# Nanobody edits against the addiction module toxin RelE

The target is the addiction module toxin RelE from Bacteria candidate phyla, possibly a single domain of it.

Target sequence: MPLDSSYSIVVDKKFHKYIEKNLPQQLKKVFDRKLGYLSENPSHPSLNTNPYNVSNKTLKYLGVDAVYEFYINRGFRCIFYVIRAKKQIILAFVGNHEDVKRRFG

Starting nanobody (the binder), numbered sequentially rather than by an antibody scheme: EVQLVESGGGLVRAGGSLRLSCAASLRTSSDDFYYIGWFRQDPGKEREFVAAIWWNVGGTSYPDSVKGRFTISKDNARNAVYLQMNNLKPEDTAVYYCAVSRLGTRRAELYDYWGQGTQVTVSS

Predicted complex (target, then binder):
């Protein structure tokens, strides 16, 4: 099922720490704009949201249906989870390619 | 408990500008994210989403009807959110409400706390 504007955005408890730790200062305005797009419509054409492949074991561990990403720029991504039954998106992580790979494998 | 107080409403001619303020008593815990929105309502109609901003990070959202004319902003030090309304039209006439949710959403029923509203009237 496609993500649409009926989804509500939940922010994970540690998300702000990942912004502070992993997101360069010069990208904060870009991230704010992209979060604005996500808040309007998770499928907003300017967002370029893509599935992020994780194992079914990982999905069960997280308690979510799917993992997605959108690029902040070429080097940095935001990771979010989807819970379809609740119509919820969970903002989970921000980092570069290596940070994301370390966290999600 | 969140308390919200709107101000800055009034009478203005079409093409004019107004700036609304929302004083918000928010807990500033680093673990809590807040989405602060403006809604407007004509008598007998449902509340219409106008703008929202993530308190913690600053991402903003607008419907097409106000995009380019209205700007939401925040001042964390003053615990305030602002709505700058430019190029006002008679159809912008409404009671404007500030509201808070823990969810990023445009659905009025998912906002937990509401202000009492401030009247904006735009005359031809």
């Amino acid at each position: 099922m496609p993500l649409d504007s009926s989804y509500s955005i939940v922010v994970d408890k540690k998300f702000h720490k990942y912004i502070e730790k992993n997101l360069p200062q010069q990208l904060k305005k870009v991230f704010d704009r992209k979060l604005g797009y996500l808040s309007e419509n998770p499928s907003h054409p300017s967002l370029n949201t893509n599935p992020y492949n994780v194992s079914n074991k990982t999905l069960k561990y997280l308690g979510v249906d799917a993992v997605y990403e959108f690029y902040i720029n070429r080097g940095f991504r935001c990771i979010f989870y989807v819970i379809r039954a609740k119509k919820q998106i969970i903002l989970a992580f921000v980092g570069n390619h290596e940070d994301v790979k370390r966290r999600f494998g | 408990e969140v308390q919200l107080v709107e101000s800055g409403g009034g009478l203005v001619r079409a093409g004019g500008s107004l700036r609304l303020s929302c004083a918000a008593s928010l807990r500033t815990s680093s673990d809590d994210f807040y989405y602060i929105g403006w809604f407007r309502q004509d008598p007998g109609k449902e509340r219409e989403f106008v703008a929202a901003i993530w308190w913690n990070v600053g991402g903003t959202s607008y419907p097409d009807s106000v995009k380019g004319r209205f700007t939401i902003s925040k001042d964390n030090a003053r615990n305030a959110v602002y709505l700058q309304m430019n190029n006002l039209k008679p159809e912008d006439t409404a009671v404007y409400y500030c509201a808070v949710s823990r969810l990023g959403t445009r659905r009025a029923e998912l906002y937990d706390y509401w202000g009492q509203g401030t009247q904006v009237t735009v005359s031809s």

No structure or outcome here comes from an experiment; all are computed predictions.

## 1. Binder position 103

The first mutant has aspartate in place of Leu103, a CDR3 residue resting against Ser8 in a strand of the target. It comes out behind the starting design in the prediction, and the edit is dropped. The complex cannot be modelled reliably, perhaps because a charged group is costly to shield from water beside this strand.

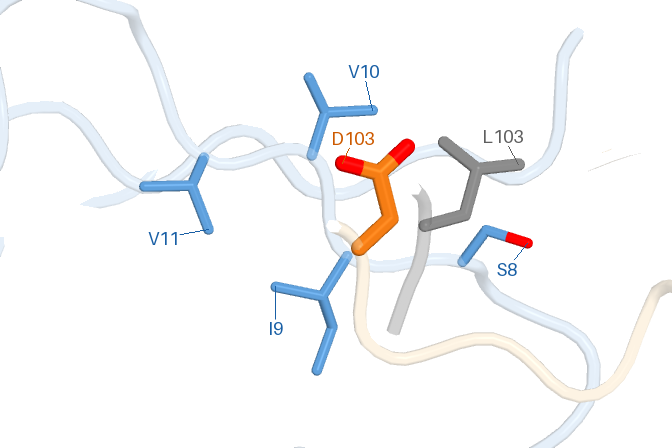
Aspartate in place of Leu103 near target Ser8, Ile9, Val10 and Val11, with the old side chain gray, the new one orange and target residues blue. These views use one predicted model apiece and draw its polar contacts as dashes; the text follows the consensus of the predictions, so the two can differ.

## 2. Binder position 105

This mutant puts glutamine in place of Thr105, which grazes the target's Ser8 from CDR3. The edit is predicted to be severely damaging, so the starting design stays. No dependable binding arrangement emerges. The longer side chain may crowd the loop against the target, although threonine's faint contact offers little evidence.

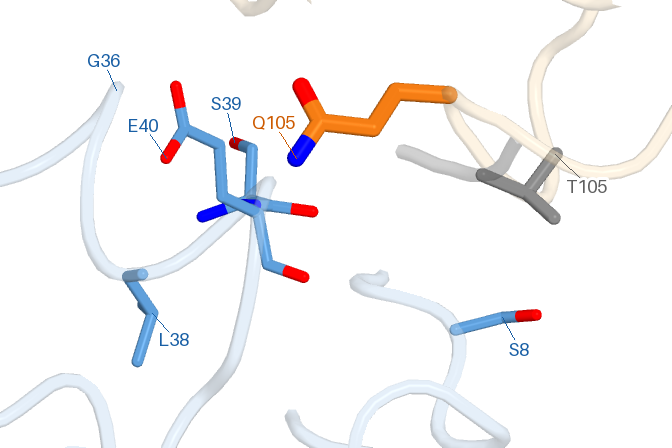
Glutamine in place of Thr105, overlaid on the earlier pose near target Ser8, Ser39 and Glu40.

## 3. Binder position 106

The edit is histidine in place of Arg106, a CDR3 residue that lies against the target's Glu40 and forms a salt bridge with it. The prediction puts this mutant ahead, making it the current lead. His106 only brushes target Ser39 and Glu40, while binder Leu103 gains contact with target Val10. Exposed salt bridges often contribute little, and the shorter side chain may let CDR3 settle closer to the strand.

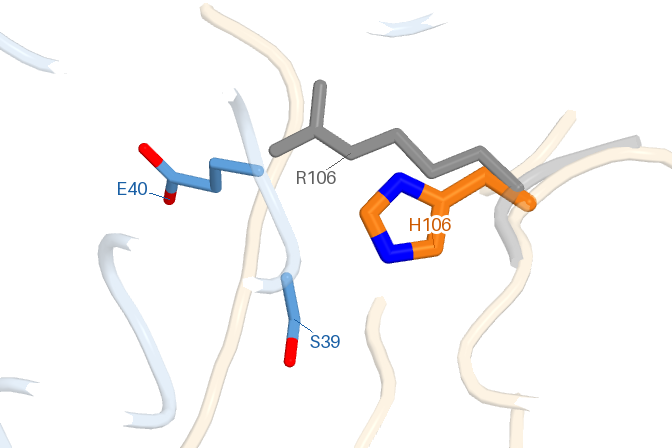
Histidine in place of Arg106 beside target Ser39 and Glu40.

## 4. Binder positions 58, 59 and 105

This mutant combines aspartate in place of Gly58, alanine in place of Gly59 and serine in place of Thr105. Both CDR2 glycines lightly touch the target's Asp32, Gly59 also skims its Gly36, and Thr105 grazes its Ser8. The combination is predicted to be highly advantageous, and all three edits enter the current lead.

Ala59 sits against Asp32 and Leu35 on a target helix, while Ser105 keeps the faint Ser8 contact. Like charges also approach each other: binder Asp58 nears target Asp32, and binder Asp64 nears target Glu40. The added methyl group and a stiffer CDR2 may outweigh that repulsion, but no single edit can be credited.

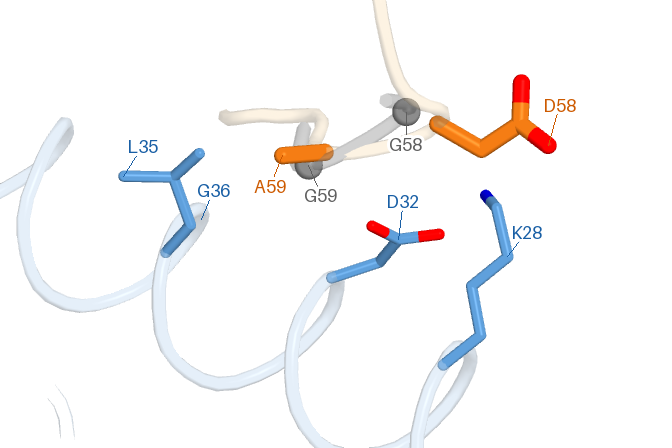
Aspartate in place of Gly58 and alanine in place of Gly59 near target Lys28, Asp32, Leu35 and Gly36.

## 5. Binder positions 31, 35 and 105

The edits are lysine in place of Asp31, glycine in place of Tyr35 and threonine in place of Ser105. The old contacts are all light: Asp31 with target Lys13 and Lys17, Tyr35 with target Ser39, and Ser105 with target Ser8. The mutant falls far behind in the prediction and is discarded. Its placement on the target is uncertain. A lysine facing lysines could be repelled, and losing the tyrosine ring could loosen CDR1, but these effects cannot be separated.

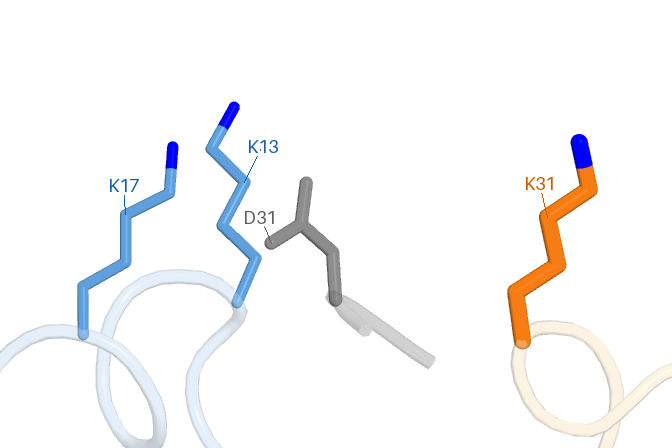
Lysine in place of Asp31, overlaid on the earlier pose near target Lys13 and Lys17.

## 6. Binder positions 31, 54 and 59

Here the binder has glutamate in place of Asp31, leucine in place of Trp54 and phenylalanine in place of Ala59. Asp31 skims the target's lysines, and Ala59 meets its Asp32 and Leu35. Trp54, in CDR2, covers target Ile9, Val11 and Leu35 and hydrogen-bonds to Ser39. Together the edits are predicted to be very harmful, and none is kept. The model settles on no trustworthy complex. Leucine lacks tryptophan's broad face and hydrogen-bond donor, and phenylalanine may be too bulky beside the helix; either could contribute.

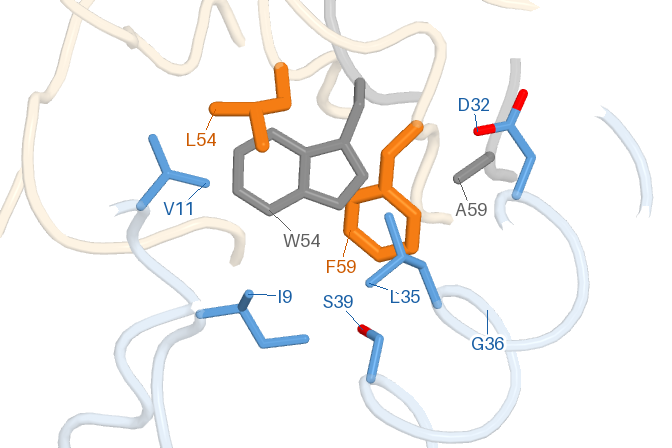
Leucine in place of Trp54 and phenylalanine in place of Ala59 near target Ile9, Val11, Asp32, Leu35 and Ser39.

## 7. Binder position 57

The next mutant carries isoleucine in place of Val57, a CDR2 residue in slight contact with target Asp32 and Leu35. It comes out far behind the current lead in the prediction and is set aside. Ile57 leans more firmly on Leu35, and binder Asp64 no longer sits near target Glu40. Both changes look benign, so the contacts do not explain the loss.

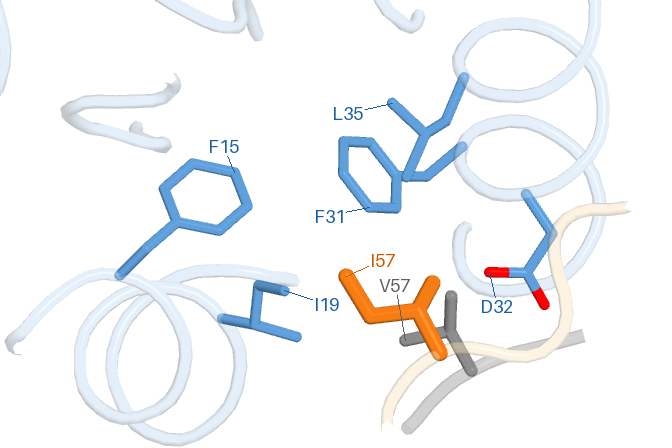
Isoleucine in place of Val57 among target Phe15, Ile19, Phe31, Asp32 and Leu35.

## 8. Binder position 33

This edit places tryptophan in place of Phe33, the CDR1 residue lying on target Val11 and His16. It is predicted to be helpful and joins the current lead. Trp33 keeps both contacts and extends to the target's Phe15 and Ile19. Binder Ser30 also comes to rest on target His16, and binder Arg107 hydrogen-bonds to the backbone of target Ser6. The larger ring probably fills the hydrophobic patch between strand and helix more completely.

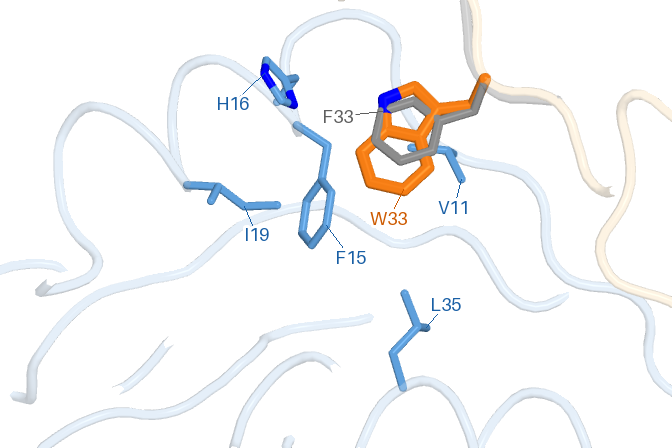
Tryptophan in place of Phe33 beside target Val11, Phe15, His16 and Ile19.

## 9. Binder position 54

The mutant has tyrosine in place of Trp54, whose ring spans target Ile9, Val11 and Leu35 and hydrogen-bonds to Ser39. The prediction finds the edit severely damaging, and tryptophan stays. No well-defined complex results. Tyrosine is also aromatic and can donate a hydrogen bond, but its smaller ring and differently placed donor probably cannot serve the hydrophobic patch and the serine together.

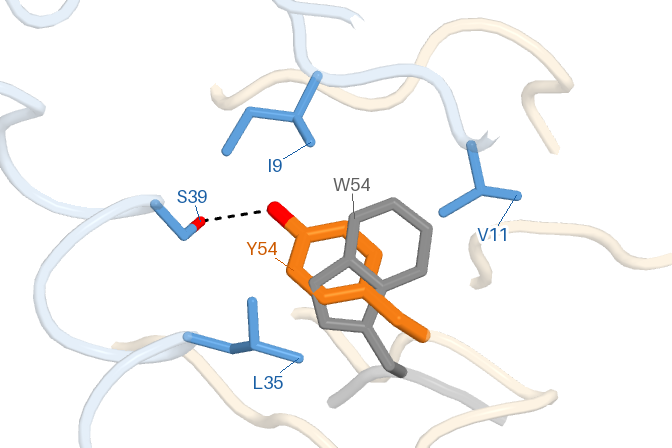
Tyrosine in place of Trp54 near target Ile9, Val11, Leu35 and Ser39.

## 10. Binder position 103

The edit is valine in place of Leu103, which rests on the target's Ser8. It is predicted to be tolerated, with no clear gain, so the current lead keeps leucine. Val103 preserves the Ser8 contact, although binder Arg107 loses its hydrogen bond to target Ser6. Neither that bond nor leucine's full length appears essential.

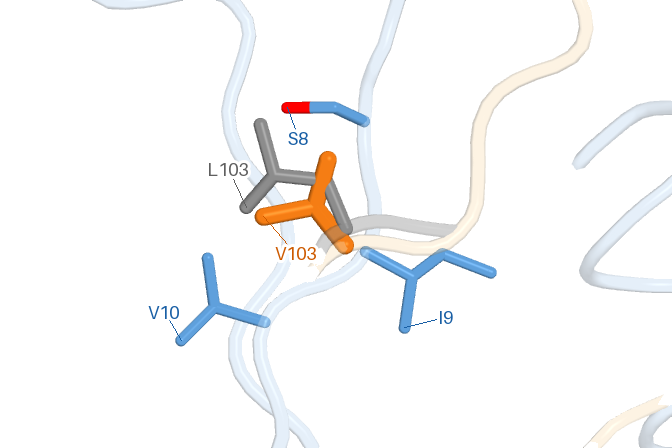
Valine in place of Leu103 beside target Ser8, Ile9 and Val10.

## 11. Binder position 61

This mutant has alanine in place of Ser61, a CDR2 residue that hydrogen-bonds to the backbone of target Gly36 and lies against Glu40. It comes out about level in the prediction and is not adopted. Ala61 nestles against target Ser39 and Glu40 without the hydrogen bond, and the link from binder Arg107 to target Ser6 also disappears. A close fit may compensate for the missing hydroxyl.

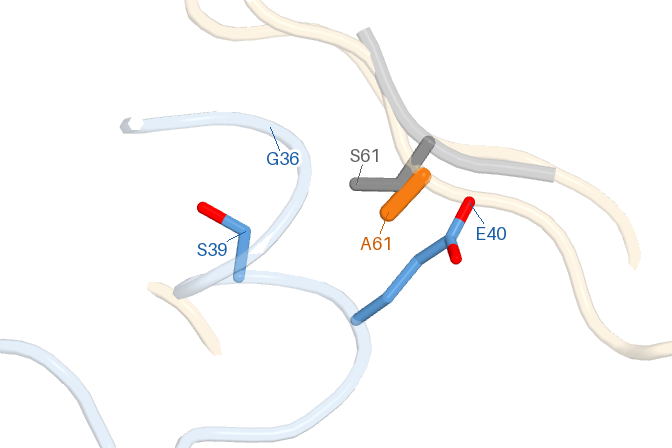
Alanine in place of Ser61 near target Gly36, Ser39 and Glu40.

## 12. Binder position 31

Here the edit is leucine in place of Asp31, which now only grazes the target's Lys13. A very harmful effect is predicted, and aspartate is retained. Leu31 finds no lasting partner on the target, and binder Ser30 loses contact with target His16. Aspartate may help shape CDR1 or complement the nearby positive charge, so even a lightly touching residue can matter.

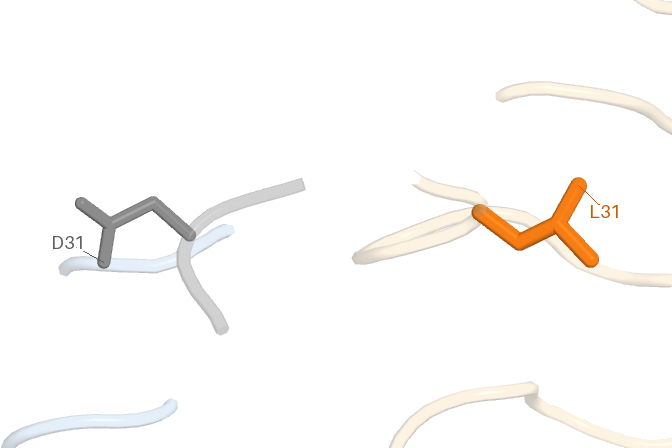
Leucine in place of Asp31, with the old binder overlaid on the new pose and no target residue close enough to draw.

## 13. Binder positions 31, 57 and 104

The edits are arginine in place of Asp31, phenylalanine in place of Val57 and serine in place of Gly104. Asp31 brushes target Lys13, Val57 brushes target Asp32 and Leu35, and Gly104 in CDR3 forms a backbone-to-backbone hydrogen bond with target Ile9. This mutant trails the current lead by a wide margin in the prediction and is dropped.

Arg31 meets target His16, and Phe57 covers target Phe31, Asp32 and Leu35. Ser104 keeps the backbone bond and adds a side-chain bond to Ile9's backbone, while binder Leu103 reaches target Val10. However, binder Trp33 loses target Ile19, and binder Ser61 and Arg107 lose their hydrogen bonds. The added bulk may displace established contacts, though no edit can be singled out.

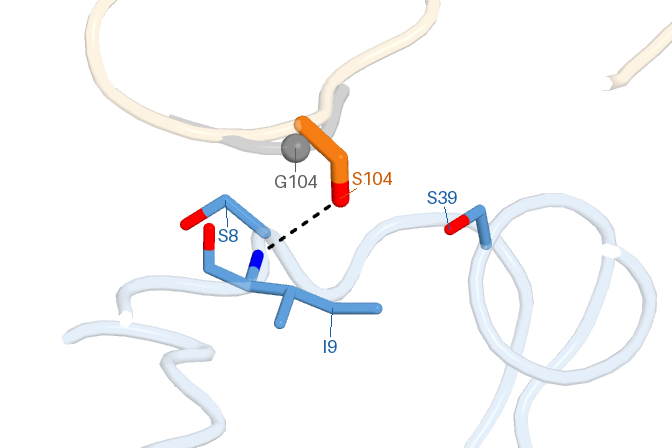
Serine in place of Gly104 near target Ser8, Ile9 and Ser39.

## 14. Binder positions 30, 57 and 102

This mutant combines arginine in place of Ser30, isoleucine in place of Val57 and methionine in place of Arg102. Ser30 in CDR1 rests on target His16, Val57 skims target Asp32 and Leu35, and Arg102 in CDR3 grazes target Ile9. The set is predicted to be harmful and is not carried forward.

Arg30 stays against His16, hydrogen-bonds to it through its own backbone and forms a salt bridge with target Glu20. Binder Asp31 also bonds to His16. Ile57 lies against target Phe31, Asp32 and Leu35, and Met102 still grazes Ile9. These richer contacts do not explain the decline, though isoleucine at 57 is suspect given its showing alone in mutant 7.

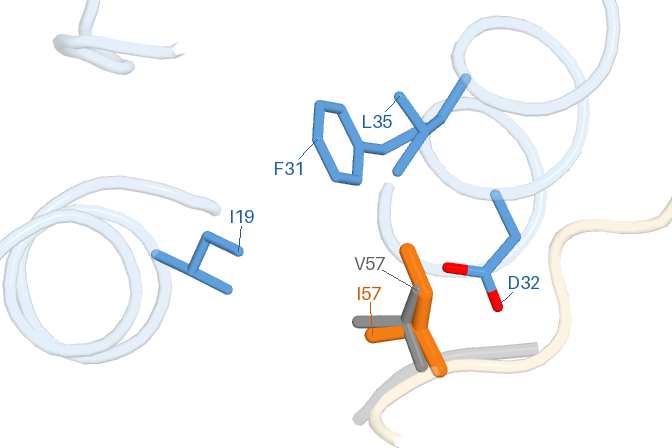
Isoleucine in place of Val57 beside target Ile19, Phe31, Asp32 and Leu35.

## 15. Binder position 59

The edit is tyrosine in place of Ala59, whose methyl group sits against target Asp32 and Leu35. It is predicted to be severely damaging, leaving the current lead unchanged. The binder can no longer be placed with any certainty. The space beside the helix probably cannot hold a ring, consistent with the phenylalanine in mutant 6.

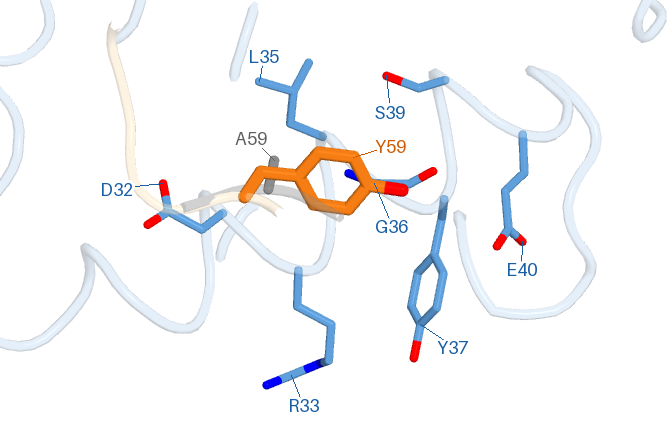
Tyrosine in place of Ala59 near target Asp32, Leu35, Gly36 and Ser39.

## 16. Binder position 104

This mutant has tryptophan in place of Gly104, whose backbone pairs with that of target Ile9. It comes out far behind in the prediction, and glycine stays. Trp104 retains the pairing, presses on target Ile9 and Ser39, and hydrogen-bonds to Ser39's backbone. Binder Trp54 and Leu103 gain target Leu91 and Val10, respectively, but binder Ser61 and Arg107 lose their hydrogen bonds. The large ring seems to fit only by shifting the surrounding interface.

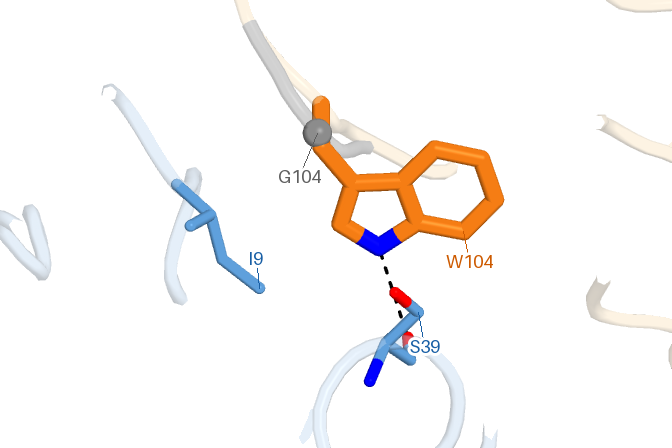
Tryptophan in place of Gly104 beside target Ile9 and Ser39.

## 17. Binder position 104

Next comes valine in place of Gly104, again at the backbone link to target Ile9. The edit is predicted to be damaging, though less so than tryptophan, and is dropped. Val104 keeps the link and touches target Ile9 and Ser39, while binder Ser30 gains a hydrogen bond to target His16. Binder Trp54 now leans on target Ser39 and Leu91 but loses Val11 and its hydrogen bond to Ser39. Binder Ala59 also loses target Asp32. Even a modest side chain here appears to nudge Trp54 from its seat.

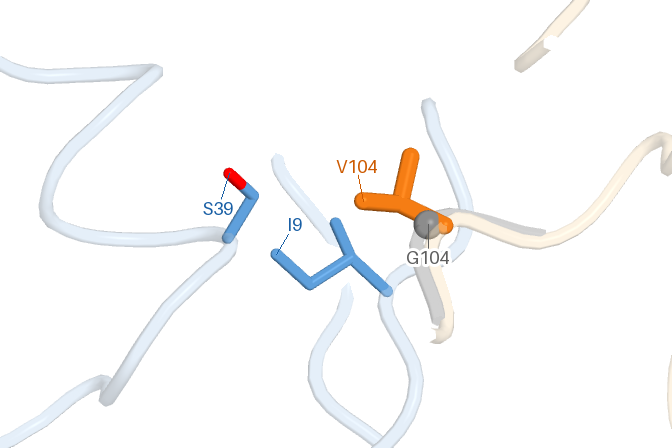
Valine in place of Gly104 beside target Ile9 and Ser39.

## 18. Binder position 103

The edit is alanine in place of Leu103, the residue lying on target Ser8. It is predicted to be harmless but no improvement, and the current lead stands. Ala103 makes only glancing contact with target Ser8, Ile9 and Val10. With valine also tolerated, the penalty for aspartate in mutant 1 probably reflects charge more than lost bulk.

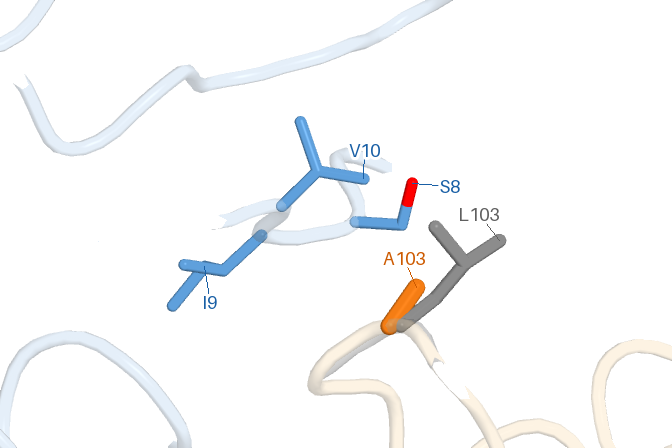
Alanine in place of Leu103 near target Ser8, Ile9 and Val10.

## The best design and what this target wants

The best design is mutant 8, with tryptophan in place of Phe33, aspartate in place of Gly58, alanine in place of Gly59, serine in place of Thr105 and histidine in place of Arg106. It comes out far ahead of the starting design in the prediction, with a confidently modelled interface.

Final sequence: EVQLVESGGGLVRAGGSLRLSCAASLRTSSDDWYYIGWFRQDPGKEREFVAAIWWNVDATSYPDSVKGRFTISKDNARNAVYLQMNNLKPEDTAVYYCAVSRLGSHRAELYDYWGQGTQVTVSS

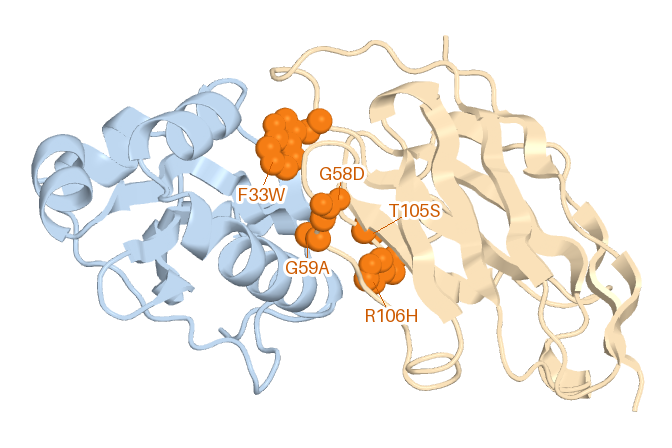
The whole final complex, with the target pale blue, the binder pale orange and side chains that differ from the start as orange spheres.

The predictions favor tryptophans at binder positions 33 and 54, covering the hydrophobic surface between the target's strand and helices. Trp33 reaches target Val11, Phe15, His16 and Ile19, while Trp54 spans target Ile9, Val11 and Leu35 and hydrogen-bonds to Ser39.

Around these anchors, the predictions favor small binder residues: glycine at 104 for backbone pairing with target Ile9, alanine at 59 against the helix, valine at 57, and serine or alanine at 61. Leucine, valine and alanine all suit position 103. Aspartate is preferred at 31, and histidine over arginine at 106, beside target Glu40, which retains a salt bridge with binder framework residue Lys67. Asp58 and Ser105 belong to the best design, but their separate value is unknown.

The predictions disfavor replacing binder Asp31 or Trp54, enlarging positions 57, 59 or 104, and introducing aspartate at 103 or glutamine at 105. Extra contacts alone are a poor guide, since several mutants gain them and still come out behind.